Substitutions in a minibinder against a PemK/MazF family toxin

The target is a bacterial type II toxin-antitoxin system PemK/MazF family toxin.

Target sequence: MDIKPGDVVLCEFYFSDFQKSKRRPVVVLKDNLPFDDFVGIPVSSKIEKLNSDESLLESSDIREGTLPKTSKVMVRKTFVISKAVVQKKYGELTESRFQQLHGDFCRYFGCC

Starting binder: SRARVREVARRLDPLILPEEIAKMSGGQARRLRRLLSMVAEHIVNKYPGGSLAEQMRRTAELFARVLEQQKQASRIDGD

The two are predicted to dock like this:
Amino acid sequence: MDIKPGDVVLCEFYFSDFQKSKRRPVVVLKDNLPFDDFVGIPVSSKIEKLNSDESLLESSDIREGTLPKTSKVMVRKTFVISKAVVQKKYGELTESRFQQLHGDFCRYFGCC
Amino acid sequence: SRARVREVARRLDPLILPEEIAKMSGGQARRLRRLLSMVAEHIVNKYPGGSLAEQMRRTAELFARVLEQQKQASRIDGD
Repeated sequence: MDIKPGDVVLCEFYFSDFQKSKRRPVVVLKDNLPFDDFVGIPVSSKIEKLNSDESLLESSDIREGTLPKTSKVMVRKTFVISKAVVQKKYGELTESRFQQLHGDFCRYFGCC
Repeated sequence: SRARVREVARRLDPLILPEEIAKMSGGQARRLRRLLSMVAEHIVNKYPGGSLAEQMRRTAELFARVLEQQKQASRIDGD
């Protein structure tokens, strides 16, 4: 599956030595890593409390698709993951929302 | 194709999974086999003109990397 920065993709995750699995949306921050990896920012529907690195992700932030629930992105938990576990593409962030997310990432990690 | 994906996974299963599965429940083994199938699908889609042997080799290589990646990937579940 071809992916690019700003895409919102559903990924499969395994926990507790494969005793559990979970599918979670992930915003693609960077593609073109070795070994078919990419850098992703995880999405959670647990929006009752937002930490300082978290911001809401709403349906209006998505184009070319839909997000099932109002959610949050968690830049602190940015991680490397394989394209092989991508199940489908929900859509992509609007340009403005992706730029805001990129700014939030850089503010949190100090990459200015 | 789905048929090629199933063949790649079927042939690799006894070659690369037995040690891991020996210590697993039926549910754990089923999930591990699902992961192998996903990796096989990714490789077959990326190299659709590849020989069966080439697709198997690439799948085995990528599966080993993804398996290690998943064993290390607990930090998201801790949210």

All structures and outcomes here are computed, and none has been tested experimentally.

Mutant 1. What happens with M24I, Q70E and R75E? Binder Gln70 hydrogen-bonds to the backbone of target Tyr14 and packs against that residue, Met24 grazes the target, and Arg75 has no stable contact. Prediction: The mutant is far inferior by the score. Glu70 keeps both interactions, but binder Gln69 and Asp77 lose contacts. No single substitution can be blamed.

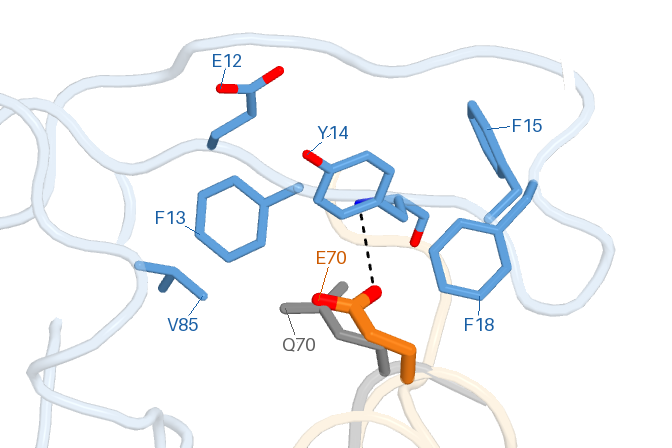
Q70E near target Tyr14, with the old side chain gray, the new one orange and target residues blue. In every panel, a dashed line is a polar contact in that particular model; the text follows the consensus of the predictions, so the two can differ.

Mutant 2. How does the binder fare with H42F, S74E and G78N? His42, in helix 3, hydrogen-bonds to target Asp36 and lies against Asp36, Lys83 and Ala84; the other two make no lasting contact. Prediction: Superior by the score, this becomes the parent sequence. Phe42 keeps the packing without the hydrogen bond, Asn78 brushes target Lys77, and Glu74 meets target Phe15 and hydrogen-bonds to Ser16. That new anchor may help, though the substitutions are not separated.

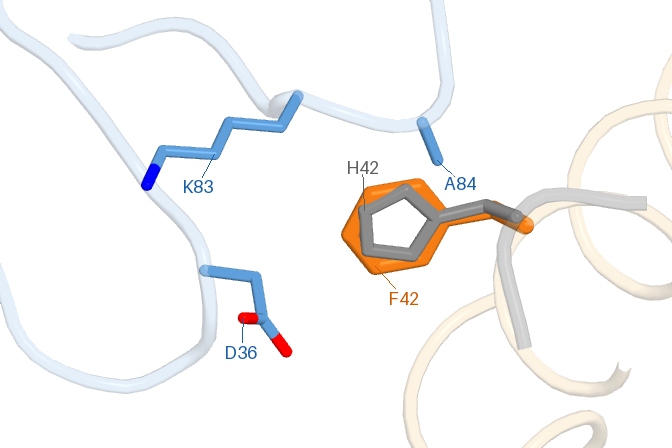
H42F beside target Asp36, Lys83 and Ala84.

Mutant 3. What do Q70I and A73S do in helix 4? Both original residues rest on target Phe13, and Gln70 bonds to the Tyr14 backbone. Prediction: The pair is inferior by the score. Ile70 contacts target Tyr14, Ser16 and Phe18 but has no side-chain hydrogen bond to offer, while Ser73 loses contact. Either loss could matter.

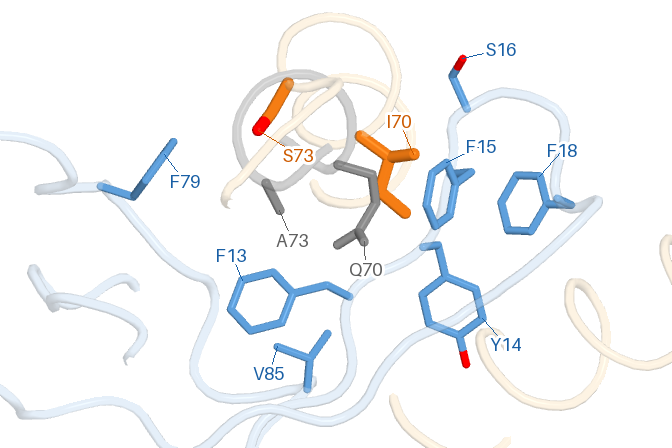
Q70I and A73S near target Phe13, Tyr14 and Phe18.

Mutant 4. What is the effect of Q72W, where binder Gln72 only skims target Phe79? Prediction: By the score, the mutant is inferior. Trp72 finds no stable partner, so it probably adds bulk without burying its ring against the target.

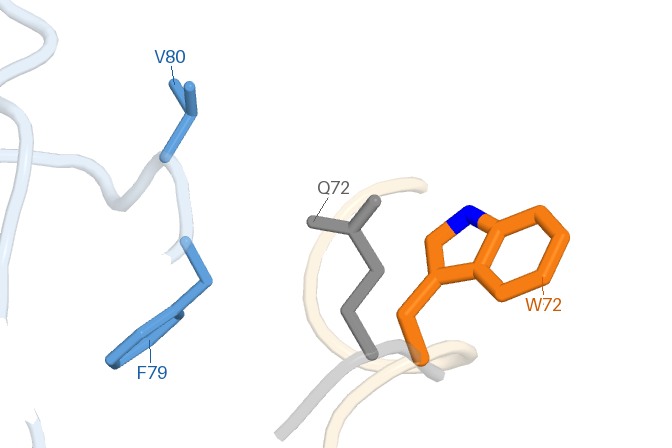
Q72W near target Phe79 and Val80.

Mutant 5. How do M38Q, A73I and I76G compare with the parent sequence? Met38 lies on target Glu12, Tyr14 and Val85, Ala73 on Phe13, and Ile76 on Arg24, Pro42 and Phe79. Prediction: The score is about level, and the parent sequence stays. Gln38 hydrogen-bonds to target Glu12 and Tyr14, Ile73 extends to Phe79 and Ile81, and Gly76 loses contact. Gains and losses may cancel.

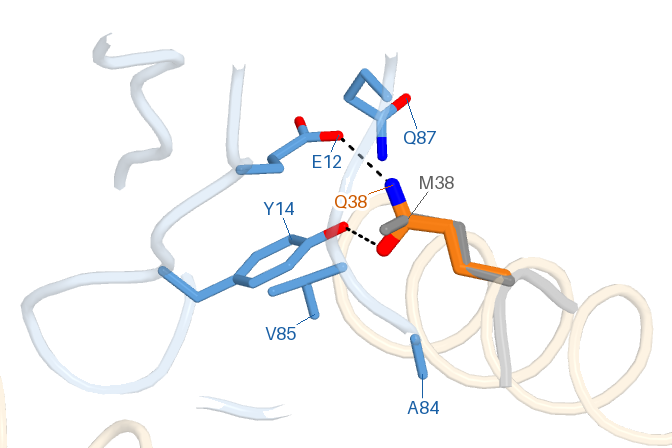
M38Q beside target Glu12, Tyr14 and Val85.

Mutant 6. What follows from R31N and K46Y? Binder Arg31 spans target Tyr14, Phe18, Gln19 and Lys20, bonding to the backbones of Phe18 and Gln19; Lys46 forms a salt bridge with target Asp36. Prediction: This mutant is inferior by the score. The shorter Asn31 reaches only Tyr14 and Phe18, and neutral Tyr46 cannot form the bridge. Both reach and charge may count.

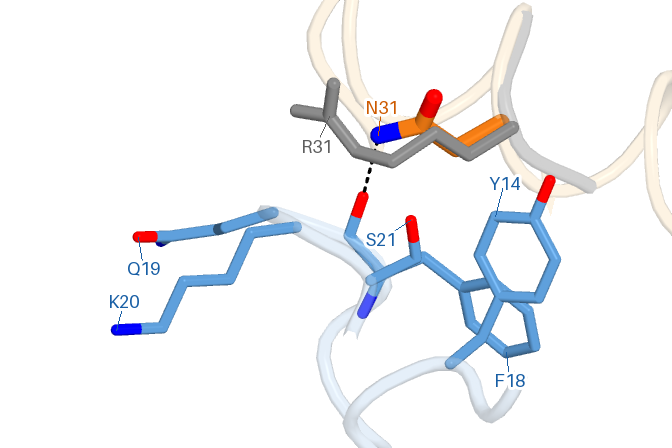
R31N beside target Tyr14, Phe18, Gln19 and Lys20.

Mutant 7. What about M24Q, Q70D and I76V? Met24 has no stable contact, Gln70 bonds to the target Tyr14 backbone, and Ile76 packs against target Arg24, Pro42 and Phe79. Prediction: The combination is inferior by the score. Asp70 retains the bond and Gln24 stays free. The smaller Val76 touches target Lys77 and Phe79 but misses Arg24 and Pro42, which may contribute.

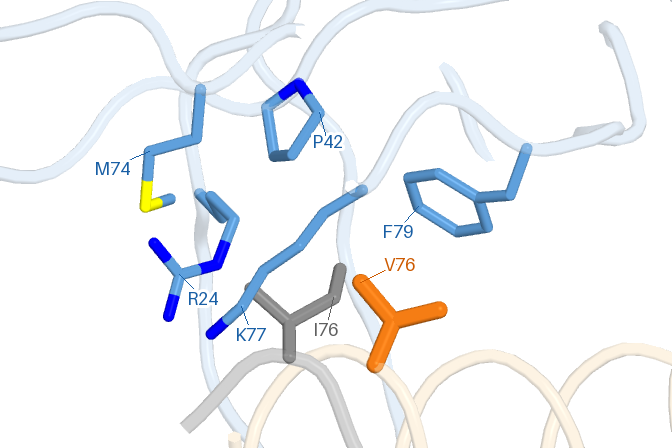
I76V near target Arg24, Pro42, Lys77 and Phe79.

Mutant 8. Where do Q70K, E74D and R75Y leave the binder? Gln70 and Glu74 hydrogen-bond to target Tyr14 and Ser16 respectively, and Arg75 brushes target Lys77. Prediction: They leave it far inferior by the score. Tyr75 packs against Lys77, but Lys70 and Asp74 merely graze the target. Losing both hydrogen-bond anchors is a plausible cause.

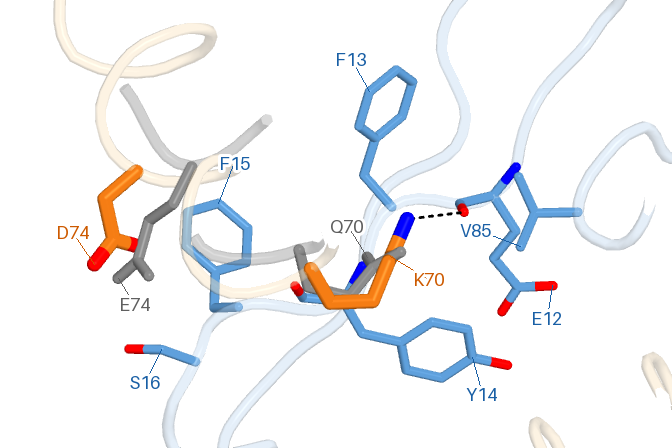
Q70K and E74D near target Tyr14, Phe15 and Ser16.

Mutant 9. Does M38I matter, given that Met38 covers target Glu12, Tyr14 and Val85? Prediction: The score is essentially unchanged, and the parent sequence is retained. Ile38 touches only Tyr14, suggesting that the other two contacts contribute little.

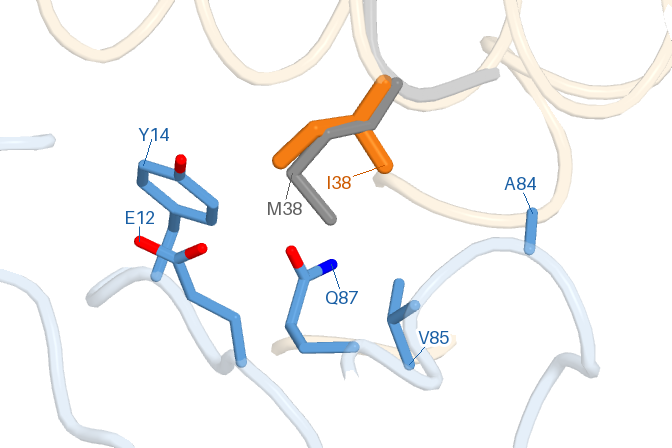
M38I beside target Glu12, Tyr14 and Val85.

Mutant 10. What does D77L do, where binder Asp77 forms salt bridges with target Lys22 and Arg24? Prediction: The mutant is superior by the score and becomes the parent sequence. Leu77 settles against target Phe13, Phe15, Arg24 and Pro42. Covering this largely hydrophobic patch seems worth more than the salt bridges, which water competes for.

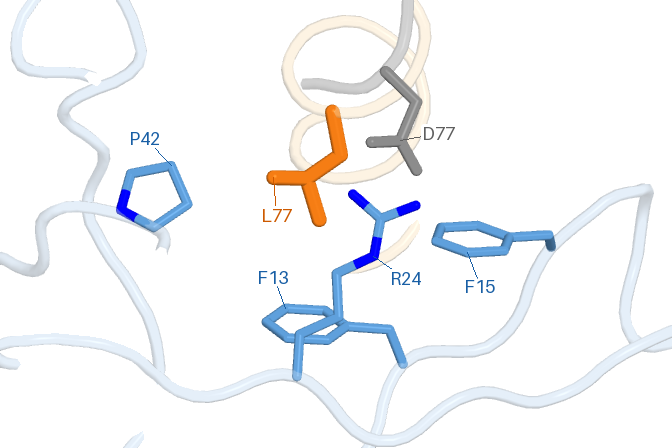
D77L near target Phe13, Phe15, Arg24 and Pro42, with the old binder laid onto the new pose.

Mutant 11. How do R31E, L35T and A73V fare? Arg31 bonds to the backbones of target Phe18 and Gln19, Leu35 lies on Tyr14 and Phe18, and Ala73 meets Phe13 and Phe79. Prediction: Together they are inferior by the score. Val73 adds target Phe15, and Glu31 bonds to Ser21 but sits near the like-charged Glu12. Thr35 hardly reaches Tyr14. Repulsion and reduced cover of Phe18 may both hurt.

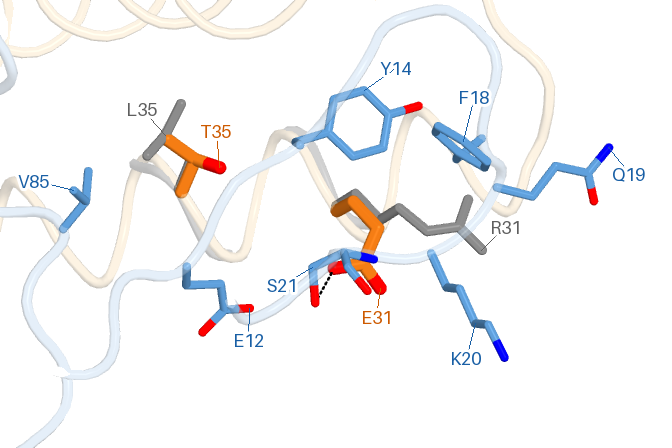
R31E and L35T near target Glu12, Tyr14, Phe18 and Ser21.

Mutant 12. What comes of R6E, at a helix 1 position with no stable target contact? Prediction: The score is much the same, so the parent sequence stands. Glu6 makes no contact either and is probably too distant for its charge to matter.

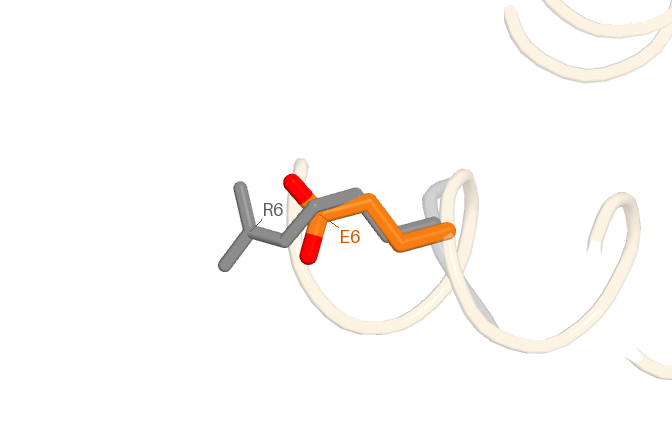
R6E, with no target residue close enough to be drawn.

Mutant 13. What is the result of K46Y, L77S and D79S? Binder Lys46 pairs with target Asp36, Leu77 covers the Phe13 and Phe15 patch, and Asp79 pairs with target Arg76. Prediction: By the score, it is far inferior. Tyr46 turns to target Met1, Ser77 only skims Arg24, and Ser79 keeps just a backbone bond to target Lys77. Two salt bridges and the hydrophobic cover disappear together, probably sharing the blame.

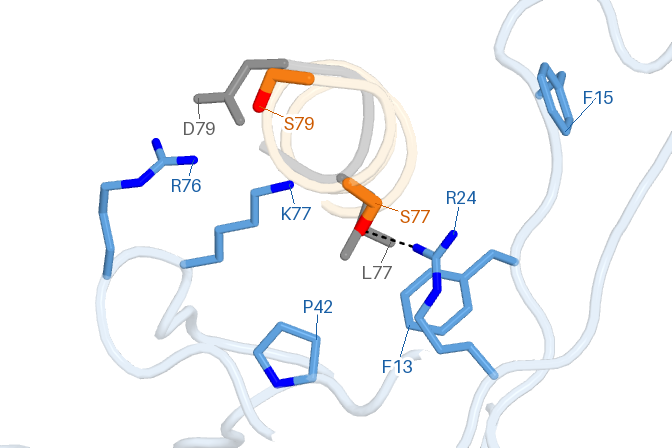
L77S and D79S near target Phe13, Phe15, Arg76 and Lys77.

Mutant 14. Do G50A and E68P make a difference, when neither loop residue Gly50 nor helix 4 residue Glu68 has a stable target contact? Prediction: The mutant is superior by the score and is the new parent sequence. Neither new residue engages the target. Binder Glu74 regains a bond to target Ser16 and Leu77 reaches Phe79, while Gln69 and Gln70 lose some contacts. The contacts give no clear explanation, though a change in backbone shape is possible.

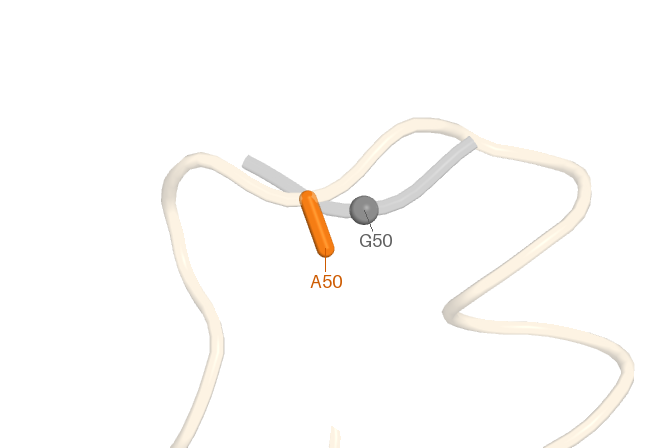
G50A, with no target residue near enough to be drawn.

Mutant 15. What happens with E74R? Binder Glu74 rests on target Phe15 and hydrogen-bonds to both the backbone and side chain of Ser16. Prediction: The substitution is inferior by the score. Arg74 keeps Phe15 but loses both bonds, suggesting that the site prefers a hydrogen-bond acceptor.

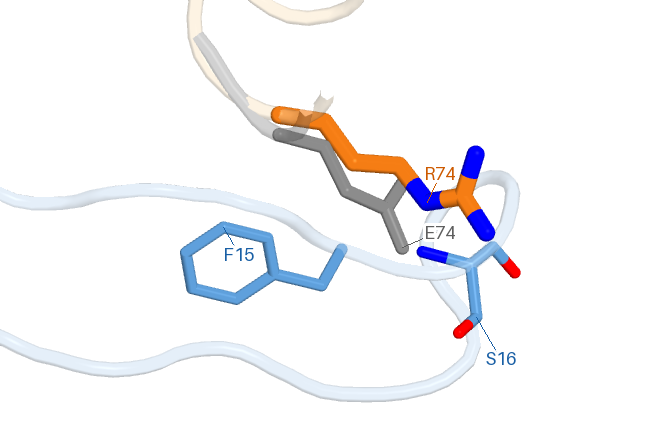
E74R beside target Phe15 and Ser16.

Mutant 16. How do R34Y, Q70E and L77Q compare? Arg34 forms a salt bridge with target Glu12 and hydrogen-bonds to Tyr14 and Gln87; Gln70 bonds to the Tyr14 backbone; Leu77 covers Phe13, Phe15, Pro42 and Phe79. Prediction: This set is far inferior by the score. Tyr34 keeps only Gln87, Glu70 shifts toward target Ser82 and Val85, and Gln77 touches Phe15 and Lys22. The lost bridge and thinner hydrophobic packing are likely contributors.

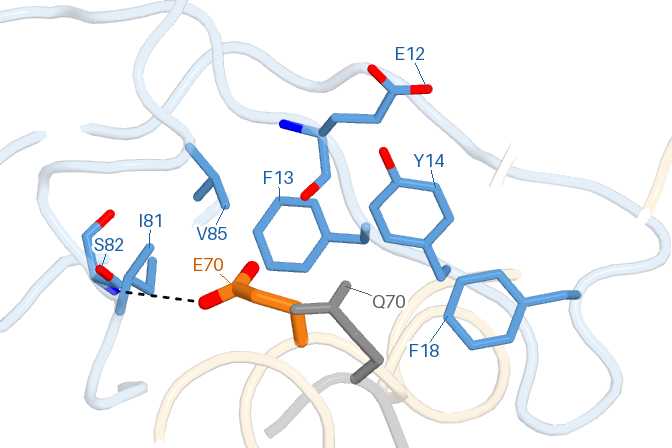
Q70E near target Tyr14, Ser82 and Val85.

Mutant 17. What do R31T, R34F and D79S bring? Arg31 bonds to the backbones of target Phe18 and Gln19, Arg34 pairs with Glu12, and Asp79 pairs with target Arg76 and Lys77. Prediction: The mutant is inferior by the score. Thr31 no longer reaches Gln19 or Lys20, Phe34 simply leans on Glu12, and Ser79 makes hydrogen bonds in place of salt bridges. Neutral residues may complement these charged sites less well.

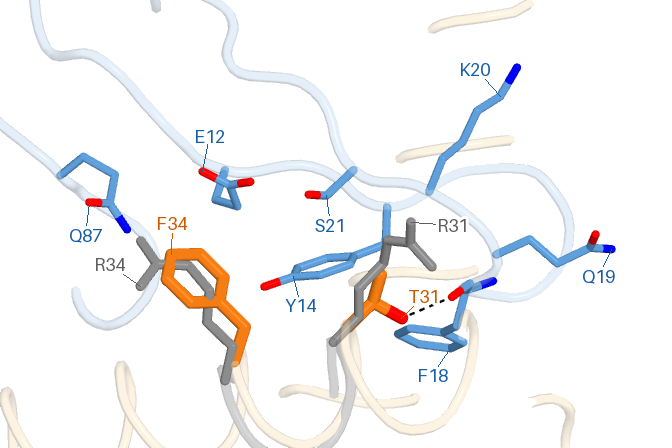
R31T and R34F near target Glu12, Tyr14 and Phe18.

Mutant 18. What follows from Q70I and L77E? Gln70 bonds to the target Tyr14 backbone, and Leu77 lies on target Phe13, Phe15, Pro42 and Phe79. Prediction: The score marks this pair as far inferior. Ile70 touches Tyr14 and Phe18 without the bond, and Glu77 has no stable contact. A charged group probably suits the hydrophobic patch poorly, although its effect is not isolated here.

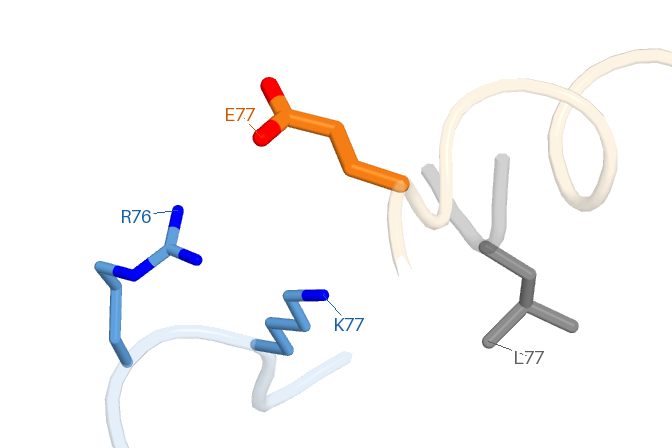
L77E with target Arg76 and Lys77, the old binder laid onto the new pose.

Mutant 19. What does Q70A do, given that Gln70 packs against target Tyr14 and bonds to its backbone? Prediction: It is inferior by the score. Ala70 scarcely reaches Tyr14, binder Met38 loses that residue too, and Glu74 loses a bond to target Ser16. Glutamine may help hold its neighbors in place.

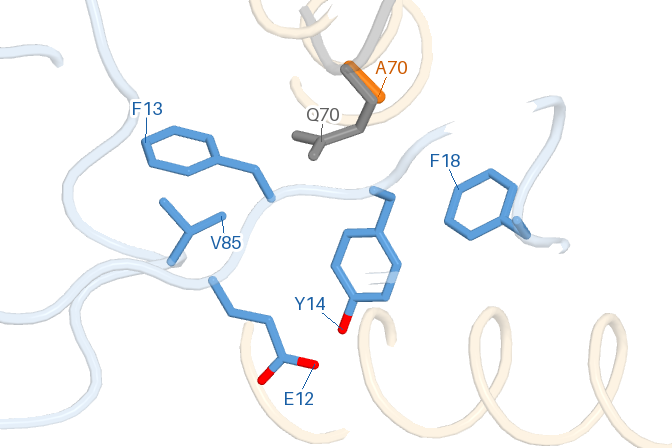
Q70A near target Phe13, Tyr14 and Phe18.

The best design is mutant 14, which carries H42F, G50A, E68P, S74E, D77L and G78N. It is far superior to the starting binder by the score, with a confidently predicted interface.

Final binder: SRARVREVARRLDPLILPEEIAKMSGGQARRLRRLLSMVAEFIVNKYPGASLAEQMRRTAELFARVLPQQKQAERILND

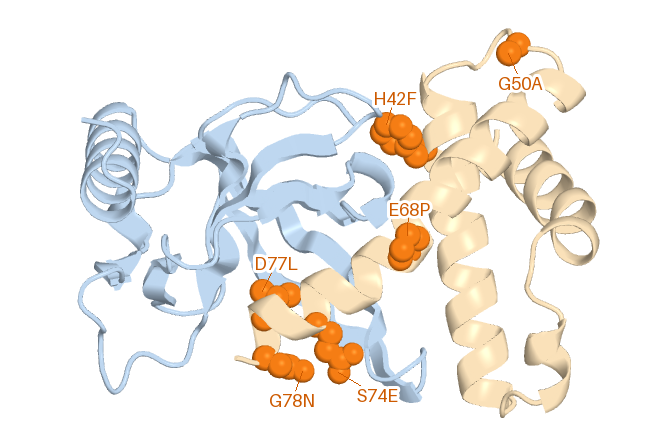
The final complex, with the target pale blue, the binder pale orange and side chains that differ from the start as orange spheres.

The predictions favor a binder that covers the target's aromatic residues and hydrogen-bonds to the nearby backbone. Single substitutions give the clearest support: hydrophobic Leu77 on target Phe13, Phe15, Pro42 and Phe79, an acceptor such as Glu74 at target Ser16, and Gln70 at target Tyr14. Every mutant replacing Gln70 is inferior, even when the hydrogen bond survives.

Evidence from combined substitutions favors a long Arg31 and a hydrophobic Leu35 over target Tyr14 and Phe18. It also favors complementary charges, with binder Arg34 at target Glu12, Lys46 at Asp36, and Asp79 at Arg76 and Lys77. Phe42 suits the surface around target Lys83 and Ala84, while binder positions 6 and 38 tolerate the changes tried. The predictions argue against polar or charged residues at binder position 77, arginine at 74, tryptophan at 72 and shorter side chains at 31.